Mutations in a minibinder against a ParB-like protein

The target was a ParB-like nuclease domain-containing protein from Actinokineospora, possibly a single domain of it.

Target sequence: MTGPSTPHPATHIGCHVFTFGTDRWCVTLAQELIAADPTAAEPHPHVGIGDLGVFLGGLVRIDPDHAMTRDLSLPLLIAPLPIGQGSVHVLIDGWHRVYRALSEGLTDLPAYVLTAATEQAARYPLPHYPRGPR

Starting binder sequence: NRLFRKAMLRFVKAFYKFRDEVEDDDDDDDEEEELIINLVWSDMYIFFSEIREEMRNLDEKEQRKLIREKYLEFKKIVREAKEIIREYREERRQ

A model of the two together, with the target as the first chain:
Amino acid sequence: MTGPSTPHPATHIGCHVFTFGTDRWCVTLAQELIAADPTAAEPHPHVGIGDLGVFLGGLVRIDPDHAMTRDLSLPLLIAPLPIGQGSVHVLIDGWHRVYRALSEGLTDLPAYVLTAATEQAARYPLPHYPRGPR
Amino acid sequence: NRLFRKAMLRFVKAFYKFRDEVEDDDDDDDEEEELIINLVWSDMYIFFSEIREEMRNLDEKEQRKLIREKYLEFKKIVREAKEIIREYREERRQ
């Protein structure tokens, strides 16, 4: 059931997945969509990263040696997760780059903010999550 | 904003305390427990976005009230998450 106009994450090979609660995105597919269509995301050359520092070391384990090898010129990926009448911007790729940048005293990094269409196209279907062991 | 940053640190401290209390080497392979932890983390992230947006139209007294109310909501989410994990572990032992 892959549509010809929109590759589906469920059929995508070798996908780098980011998980945020019940929401999941194929980061690799998002990157491919941007490469194929420059209007798939809006580039932002200077996105503030200071507020993201409090999340480092939490659910995203940071390997400091790996982080210090990251190329800071490669844009972060930010997904607009719909919440109510607006959206929450979720960093779905680039957590190690944020770690390195903050360690070096930087306050911003380049980013792509996905369009709503790109976010939807890269999103996995909502999984069925049973509550508890039953 | 200095008040917002202090709020974030308070939430994050509560999250790490929760994670430390529920992570157990005997249970570290459990996908459902990992999902619950991720849900609390994502709720915390969403709370930060909501607080940042709502603070912009409030004076400092109302900002402090907003932060306090959101923090209490977050603590309730943490309590519920701990209960769910505890109930899951109890059923597994039976």

Every structure and binding outcome here was predicted by computation, and none was measured.

Step 1 was R52→P, in helix 2 of the binder. The bottom line was that predicted binding stayed about the same. Arginine had formed a salt bridge with target D51, whereas proline made no steady contact. Binder N38 meanwhile gained packing and a backbone hydrogen bond with target T19, so the bridge was either dispensable or offset. The starting design remained the parent sequence, the best design so far and the basis for the next mutation.

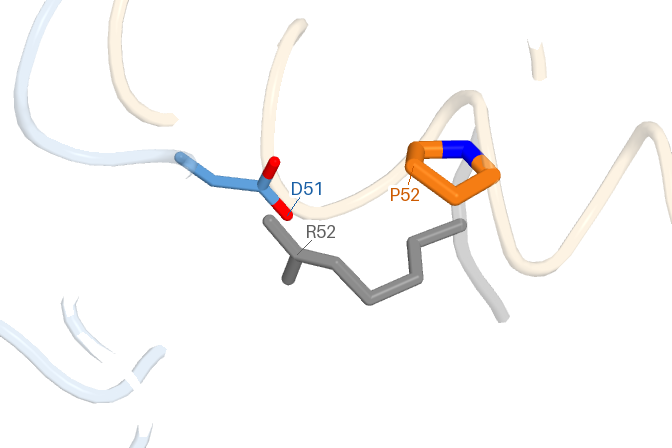
R52→P beside target D51, with the old side chain in gray, the new one in orange and the target in blue. In every panel, a dashed line is a polar contact in that particular model; the text follows the consensus of the predictions, so the two can differ.

Step 2 was L39→P, also in helix 2. With this mutation, affinity for the target was expected to decrease. Proline kept the packing against target G21 and reached Y129 and R131, while binder D43 gained a salt bridge to that same R131. The added contacts did not explain the decline. Proline lacks a backbone amide hydrogen and may have strained this part of the helix. Leucine stayed.

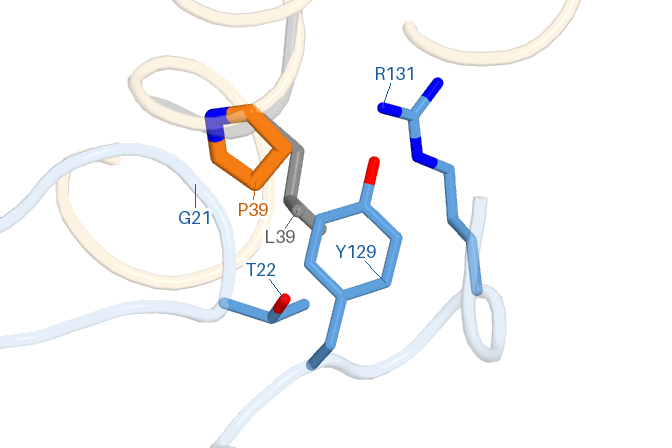
L39→P with target G21, T22, Y129 and R131.

Step 3 combined Y45→W + R52→E in helix 2. Predicted target engagement was greatly reduced relative to the parent sequence, and the pair was dropped. Binder Y45 had lain among target F20, L52, F55, V88, V90 and W95, hydrogen bonding to the backbone of H89 and L91. The mutant could not be placed reliably on the target. Tryptophan may have been too large for the pocket, and glutamate may have repelled target D51, but their effects could not be separated.

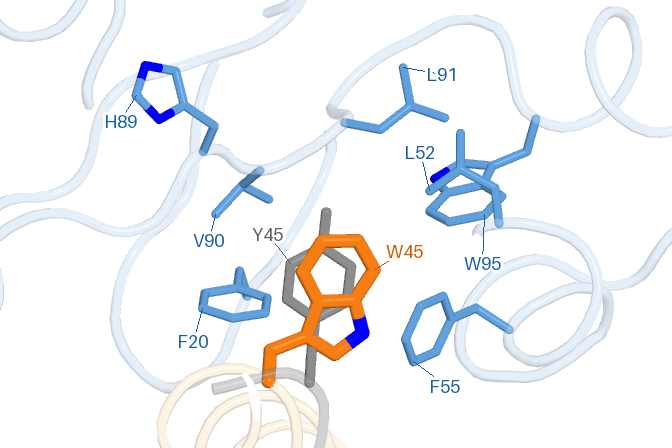
Y45→W with target F20, L52, F55, H89, V90, L91 and W95.

Step 4 was S49→I, in helix 2. The bottom line was much poorer predicted binding. Isoleucine still touched target V88, as serine had, but binder I46 lost its own contact with V88, and binder F15 lost target L59. A bulky, branched side chain probably did not fit here without displacing its neighbours, even against a hydrophobic partner. Serine was retained.

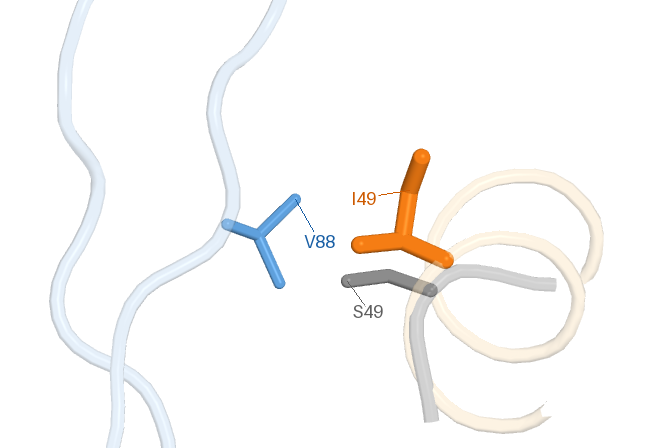
S49→I beside target V88.

Step 5 was E32→Q, early in helix 2. Affinity in this case was expected to stay put. Glutamate had rested against target P130, while glutamine only grazed target Y129. Removing the charge at nearly constant size thus seemed to matter little beside this target loop, and the parent sequence was unchanged.

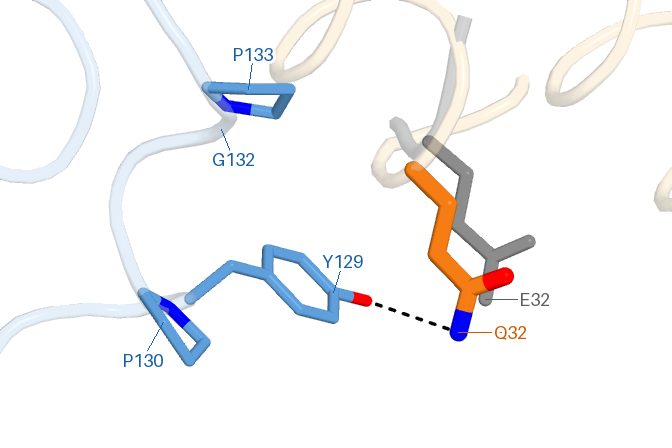
E32→Q with target Y129, P130, G132 and P133.

Step 6 was F15→W, in helix 1. Modelled engagement was comparable to that of the parent sequence. Both rings lay against target L59, and binder N38 picked up a contact with target T19. The larger indole found no new partner, which suggested that phenylalanine already covered the available surface. The mutation was not kept.

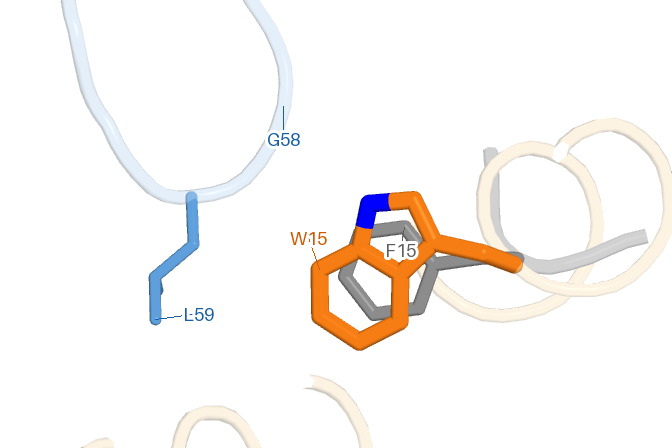
F15→W with target G58 and L59.

Step 7 was F48→L, in helix 2. On balance, predicted binding was unaffected. Phenylalanine had covered V54 and F55 on a target helix, and leucine reached only F55. Binder Y45 lost its contact with target W95 and its hydrogen bond to L91. Possibly in compensation, binder V12 gained target F55 and binder E23 formed a salt bridge with target R61. The parent sequence kept F48.

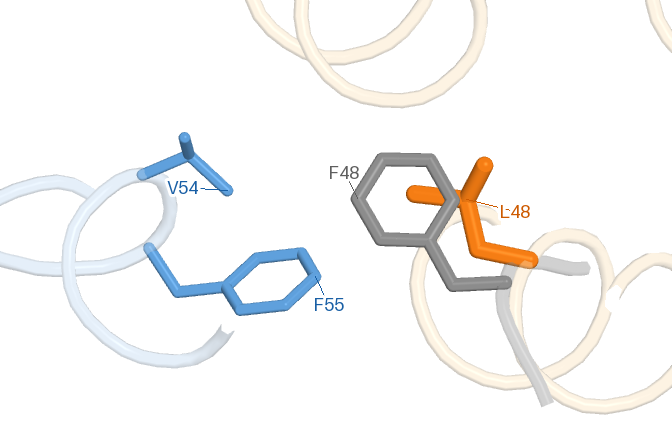
F48→L with target V54 and F55.

Step 8 was N38→Y, in helix 2. With this mutation, affinity was expected to fall sharply. Asparagine had hydrogen bonded to the backbone of G21 in a target loop. No trustworthy bound arrangement emerged for the mutant, so its contacts were unknown. A short amide suits a close approach to exposed backbone, and a large ring plausibly obstructed that approach. Asparagine stayed.

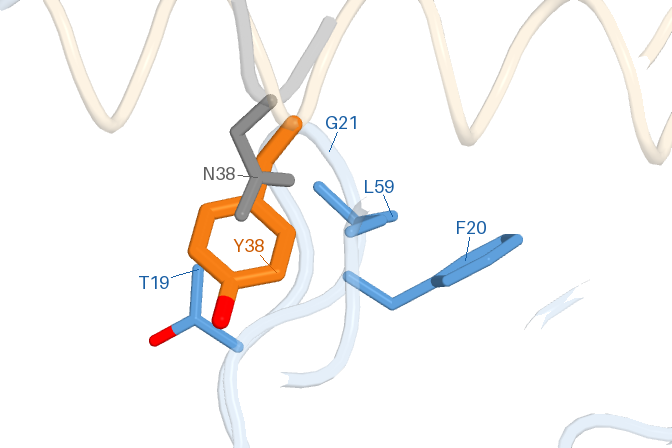
N38→Y with target T19, F20, G21 and L59.

Step 9 combined L39→S + S42→M, about a turn apart in helix 2. Predicted engagement fell far below that of the parent sequence. Serine at 39 barely reached target G21, while methionine at 42 kept target F20 and added G21. Binder N38 and Y45 lost their hydrogen bonds to target G21 and L91, respectively, and binder M44 left target F55. Moving bulk along the helix may have unseated it, although neither mutation could be blamed alone. Both were discarded.

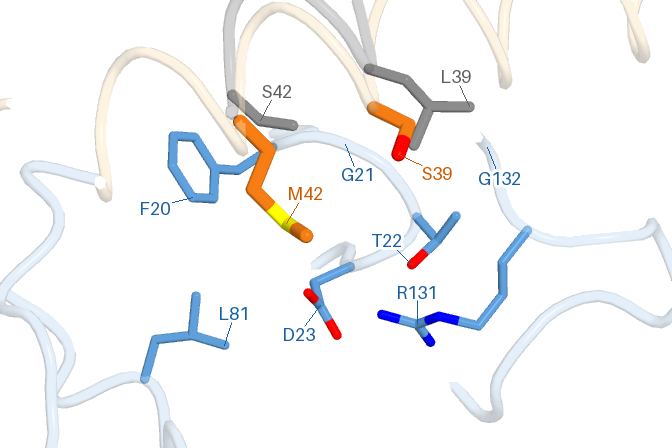
L39→S + S42→M with nearby target residues, including F20, G21 and T22.

Step 10 was L9→F, in helix 1. The bottom line was essentially unchanged predicted binding. Leucine had only brushed target V54, and phenylalanine did no more. Binder R19 came close to the like charge of target R61, with no evident net cost. Position 9 appeared too peripheral to benefit from a ring, and leucine was retained.

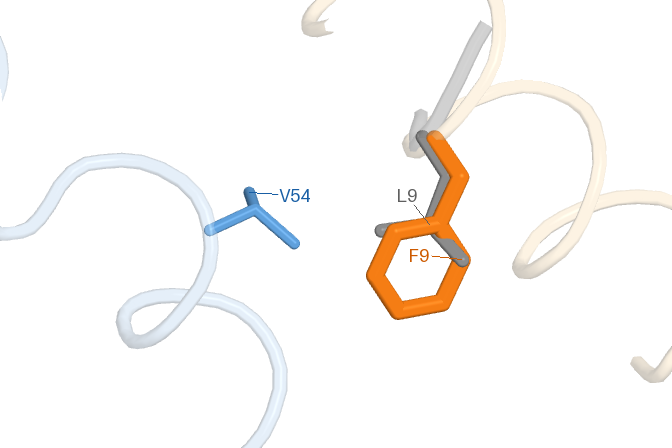
L9→F beside target V54.

Step 11 was F4→R, near the start of helix 1. Here affinity for the target was expected to increase. Phenylalanine had scarcely touched target D51, whereas arginine formed a salt bridge with it. Binder L39 also gained target T22 and binder W41 gained target W95, although binder F15 lost target L59. A long, positive side chain probably suited the acidic partner better than a nonpolar ring had. This mutant became the parent sequence.

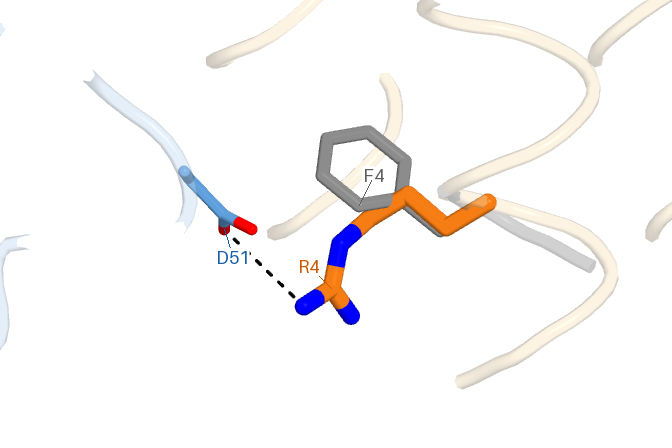
F4→R beside target D51.

Step 12 was Y45→F, in helix 2. Modelled engagement was greatly reduced relative to the new parent sequence. Phenylalanine still lay against target F20, F55 and V88, but lost V90, W95 and the hydrogen bonds to the backbone of H89 and L91. Because the mutation removed only a hydroxyl, the result pointed to that group as an anchor, probably satisfying the target's backbone while holding the ring deep in the pocket. Tyrosine stayed.

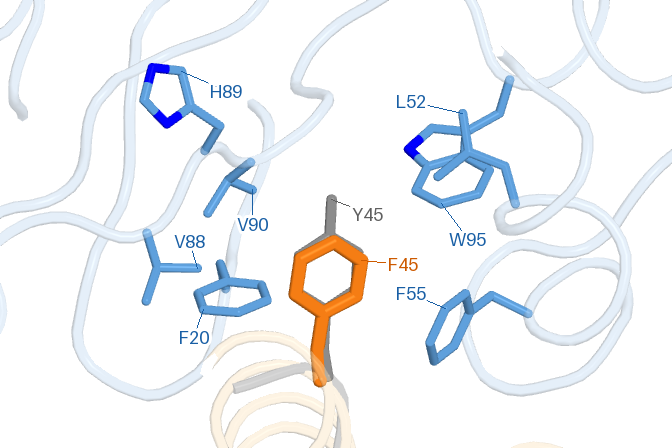
Y45→F with target F20, L52, F55, V88, H89, V90 and W95.

Step 13 was W41→K, in helix 2. The upshot was far poorer predicted binding. Tryptophan had spanned a hydrophobic patch made of target F20, F55, L59, V60 and W95. Lysine kept only L59 and added a hydrogen bond to the backbone of target G58, while binder M8 lost target D51 and V54. A thin, charged side chain apparently could not replace the broad face of the indole, and the mutation was dropped.

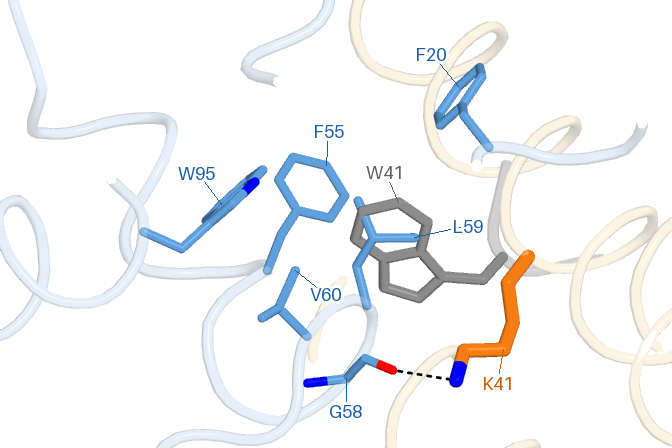
W41→K with target F20, F55, G58, L59, V60 and W95.

Step 14 combined E31→K + L35→F in helix 2. With this pair, affinity was expected to hold about level. Position 31 went from no steady contact to a glancing one with target Y129. Phenylalanine at 35 kept leucine's contact with Y129 and added target T22, but binder L39 lost T22. Likewise, binder F15 regained target L59 as binder N38 lost it. Contacts seemed largely to have been traded, and neither mutation was carried forward.

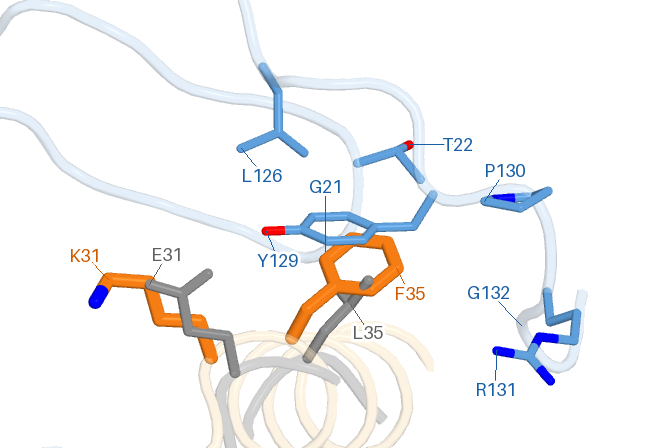
E31→K + L35→F with nearby target residues, including T22 and Y129.

Step 15 combined E34→S + Y45→H in helix 2. Predicted engagement was much weaker than for the parent sequence, and both were discarded. The mutant had no dependable placement on the target. Binder E34 had made no steady contact, so the loss of the Y45 anchor was the likelier cause, although this step did not isolate it. Histidine is shorter and more polar than tyrosine, and probably could not both fill the pocket and reach the backbone of target H89 and L91.

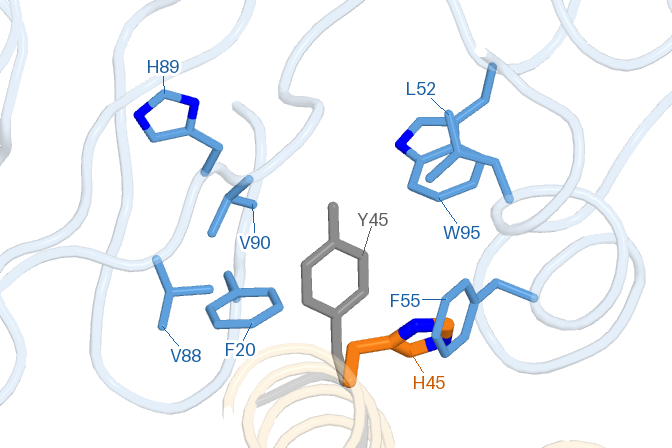
Y45→H laid onto the parent sequence's pose, with target F20, L52, F55, V88, H89, V90 and W95.

Step 16 was E34→L alone. The bottom line was no appreciable change in predicted binding. Neither side chain made lasting contact with the target. Elsewhere, binder E87 gained a salt bridge to target R131, and binder W41 lost target W95. Added hydrophobicity seemed to offer nothing where there was no surface to bury it against, and E34 remained.

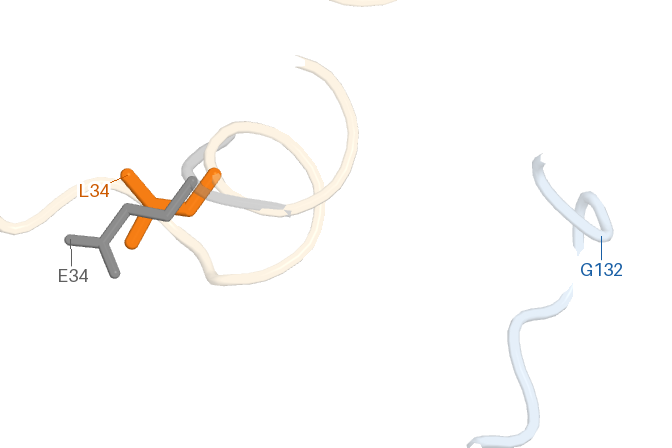
E34→L with target G132.

Step 17 combined L9→I in helix 1 with a mutation in helix 2, giving L9→I + I37→S. With this pair, affinity was expected to decrease. The original residues had lightly touched target V54 and L59, respectively, and neither replacement held a contact. Binder Y16 also lost its hydrogen bonds to the backbone of target L56 and G58, and binder N38 lost target L59. One or both edge residues may have helped position their neighbours against this loop. The pair was not kept.

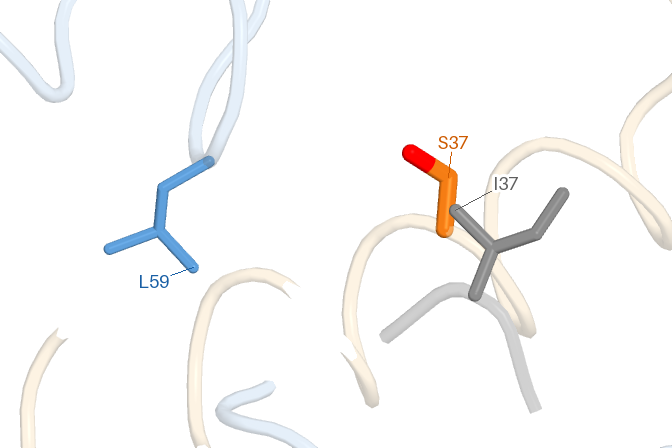
I37→S beside target L59.

Step 18 combined E31→D + E32→Y, early in helix 2. Predicted target engagement was improved relative to the parent sequence. Neither glutamate had held a steady contact in that parent. Aspartate only grazed target Y129, but tyrosine lay against target Y129, P130 and R131 and hydrogen bonded to the backbone of G132. Binder L35 and L39 gained target P133 and R134, respectively, and binder E87 in helix 3 formed a salt bridge with target R131. The contacts suggested that the ring and its hydroxyl helped secure the target's C-terminal loop, although neither mutation was tested alone. Both were carried forward.

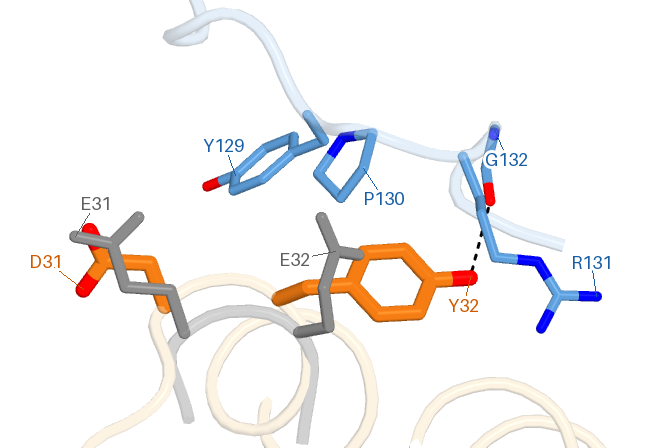
E31→D + E32→Y with target Y129, P130, R131 and G132.

The best design overall carried F4→R + E31→D + E32→Y. It was predicted to bind far better than the starting design, and its interface was modelled with confidence.

Final binder sequence: NRLRRKAMLRFVKAFYKFRDEVEDDDDDDDDYEELIINLVWSDMYIFFSEIREEMRNLDEKEQRKLIREKYLEFKKIVREAKEIIREYREERRQ

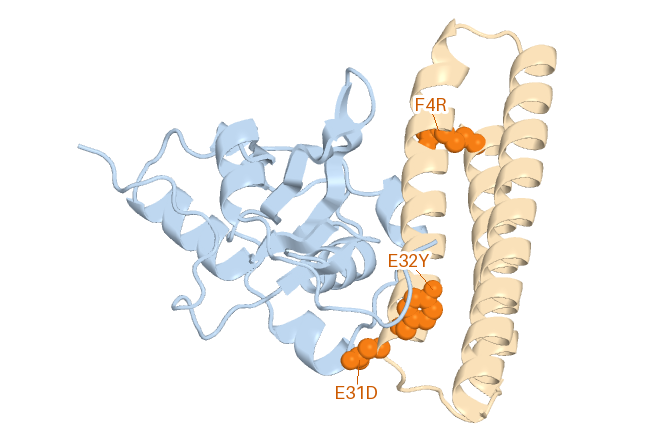
The whole final complex, with the target in pale blue, the binder in pale orange and the side chains from F4→R + E31→D + E32→Y as orange spheres.

The predictions favored a binder whose helix 2 set two aromatic anchors into the hydrophobic surface around target F20 and F55. Binder position 45 called for tyrosine, with its ring in the pocket and its hydroxyl able to reach the backbone of target H89 and L91, and position 41 suited the broad face of tryptophan. Around these anchors the models preferred compact side chains: asparagine at 38 for the backbone of target T19 and G21, serine at 49 against target V88 and, less certainly, serine at 42 alongside leucine at 39.

At the edges, the predictions favored arginine at binder position 4, opposite target D51, and tyrosine at 32, together with aspartate at 31, against the target's C-terminal loop. In the final model, that loop's arginines also met acidic partners, with target R134 paired to binder D43 and target R131 to binder E87 and E91. Binder positions 15, 34, 48 and 52 tolerated the single mutations tried, without predicted gain. The changes to avoid, by these predictions, were replacing Y45, putting lysine in place of W41, adding bulk at 38 or 49 and placing proline at 39, along with the paired mutations that shifted bulk from 39 to 42 or removed the light contacts at 9 and 37.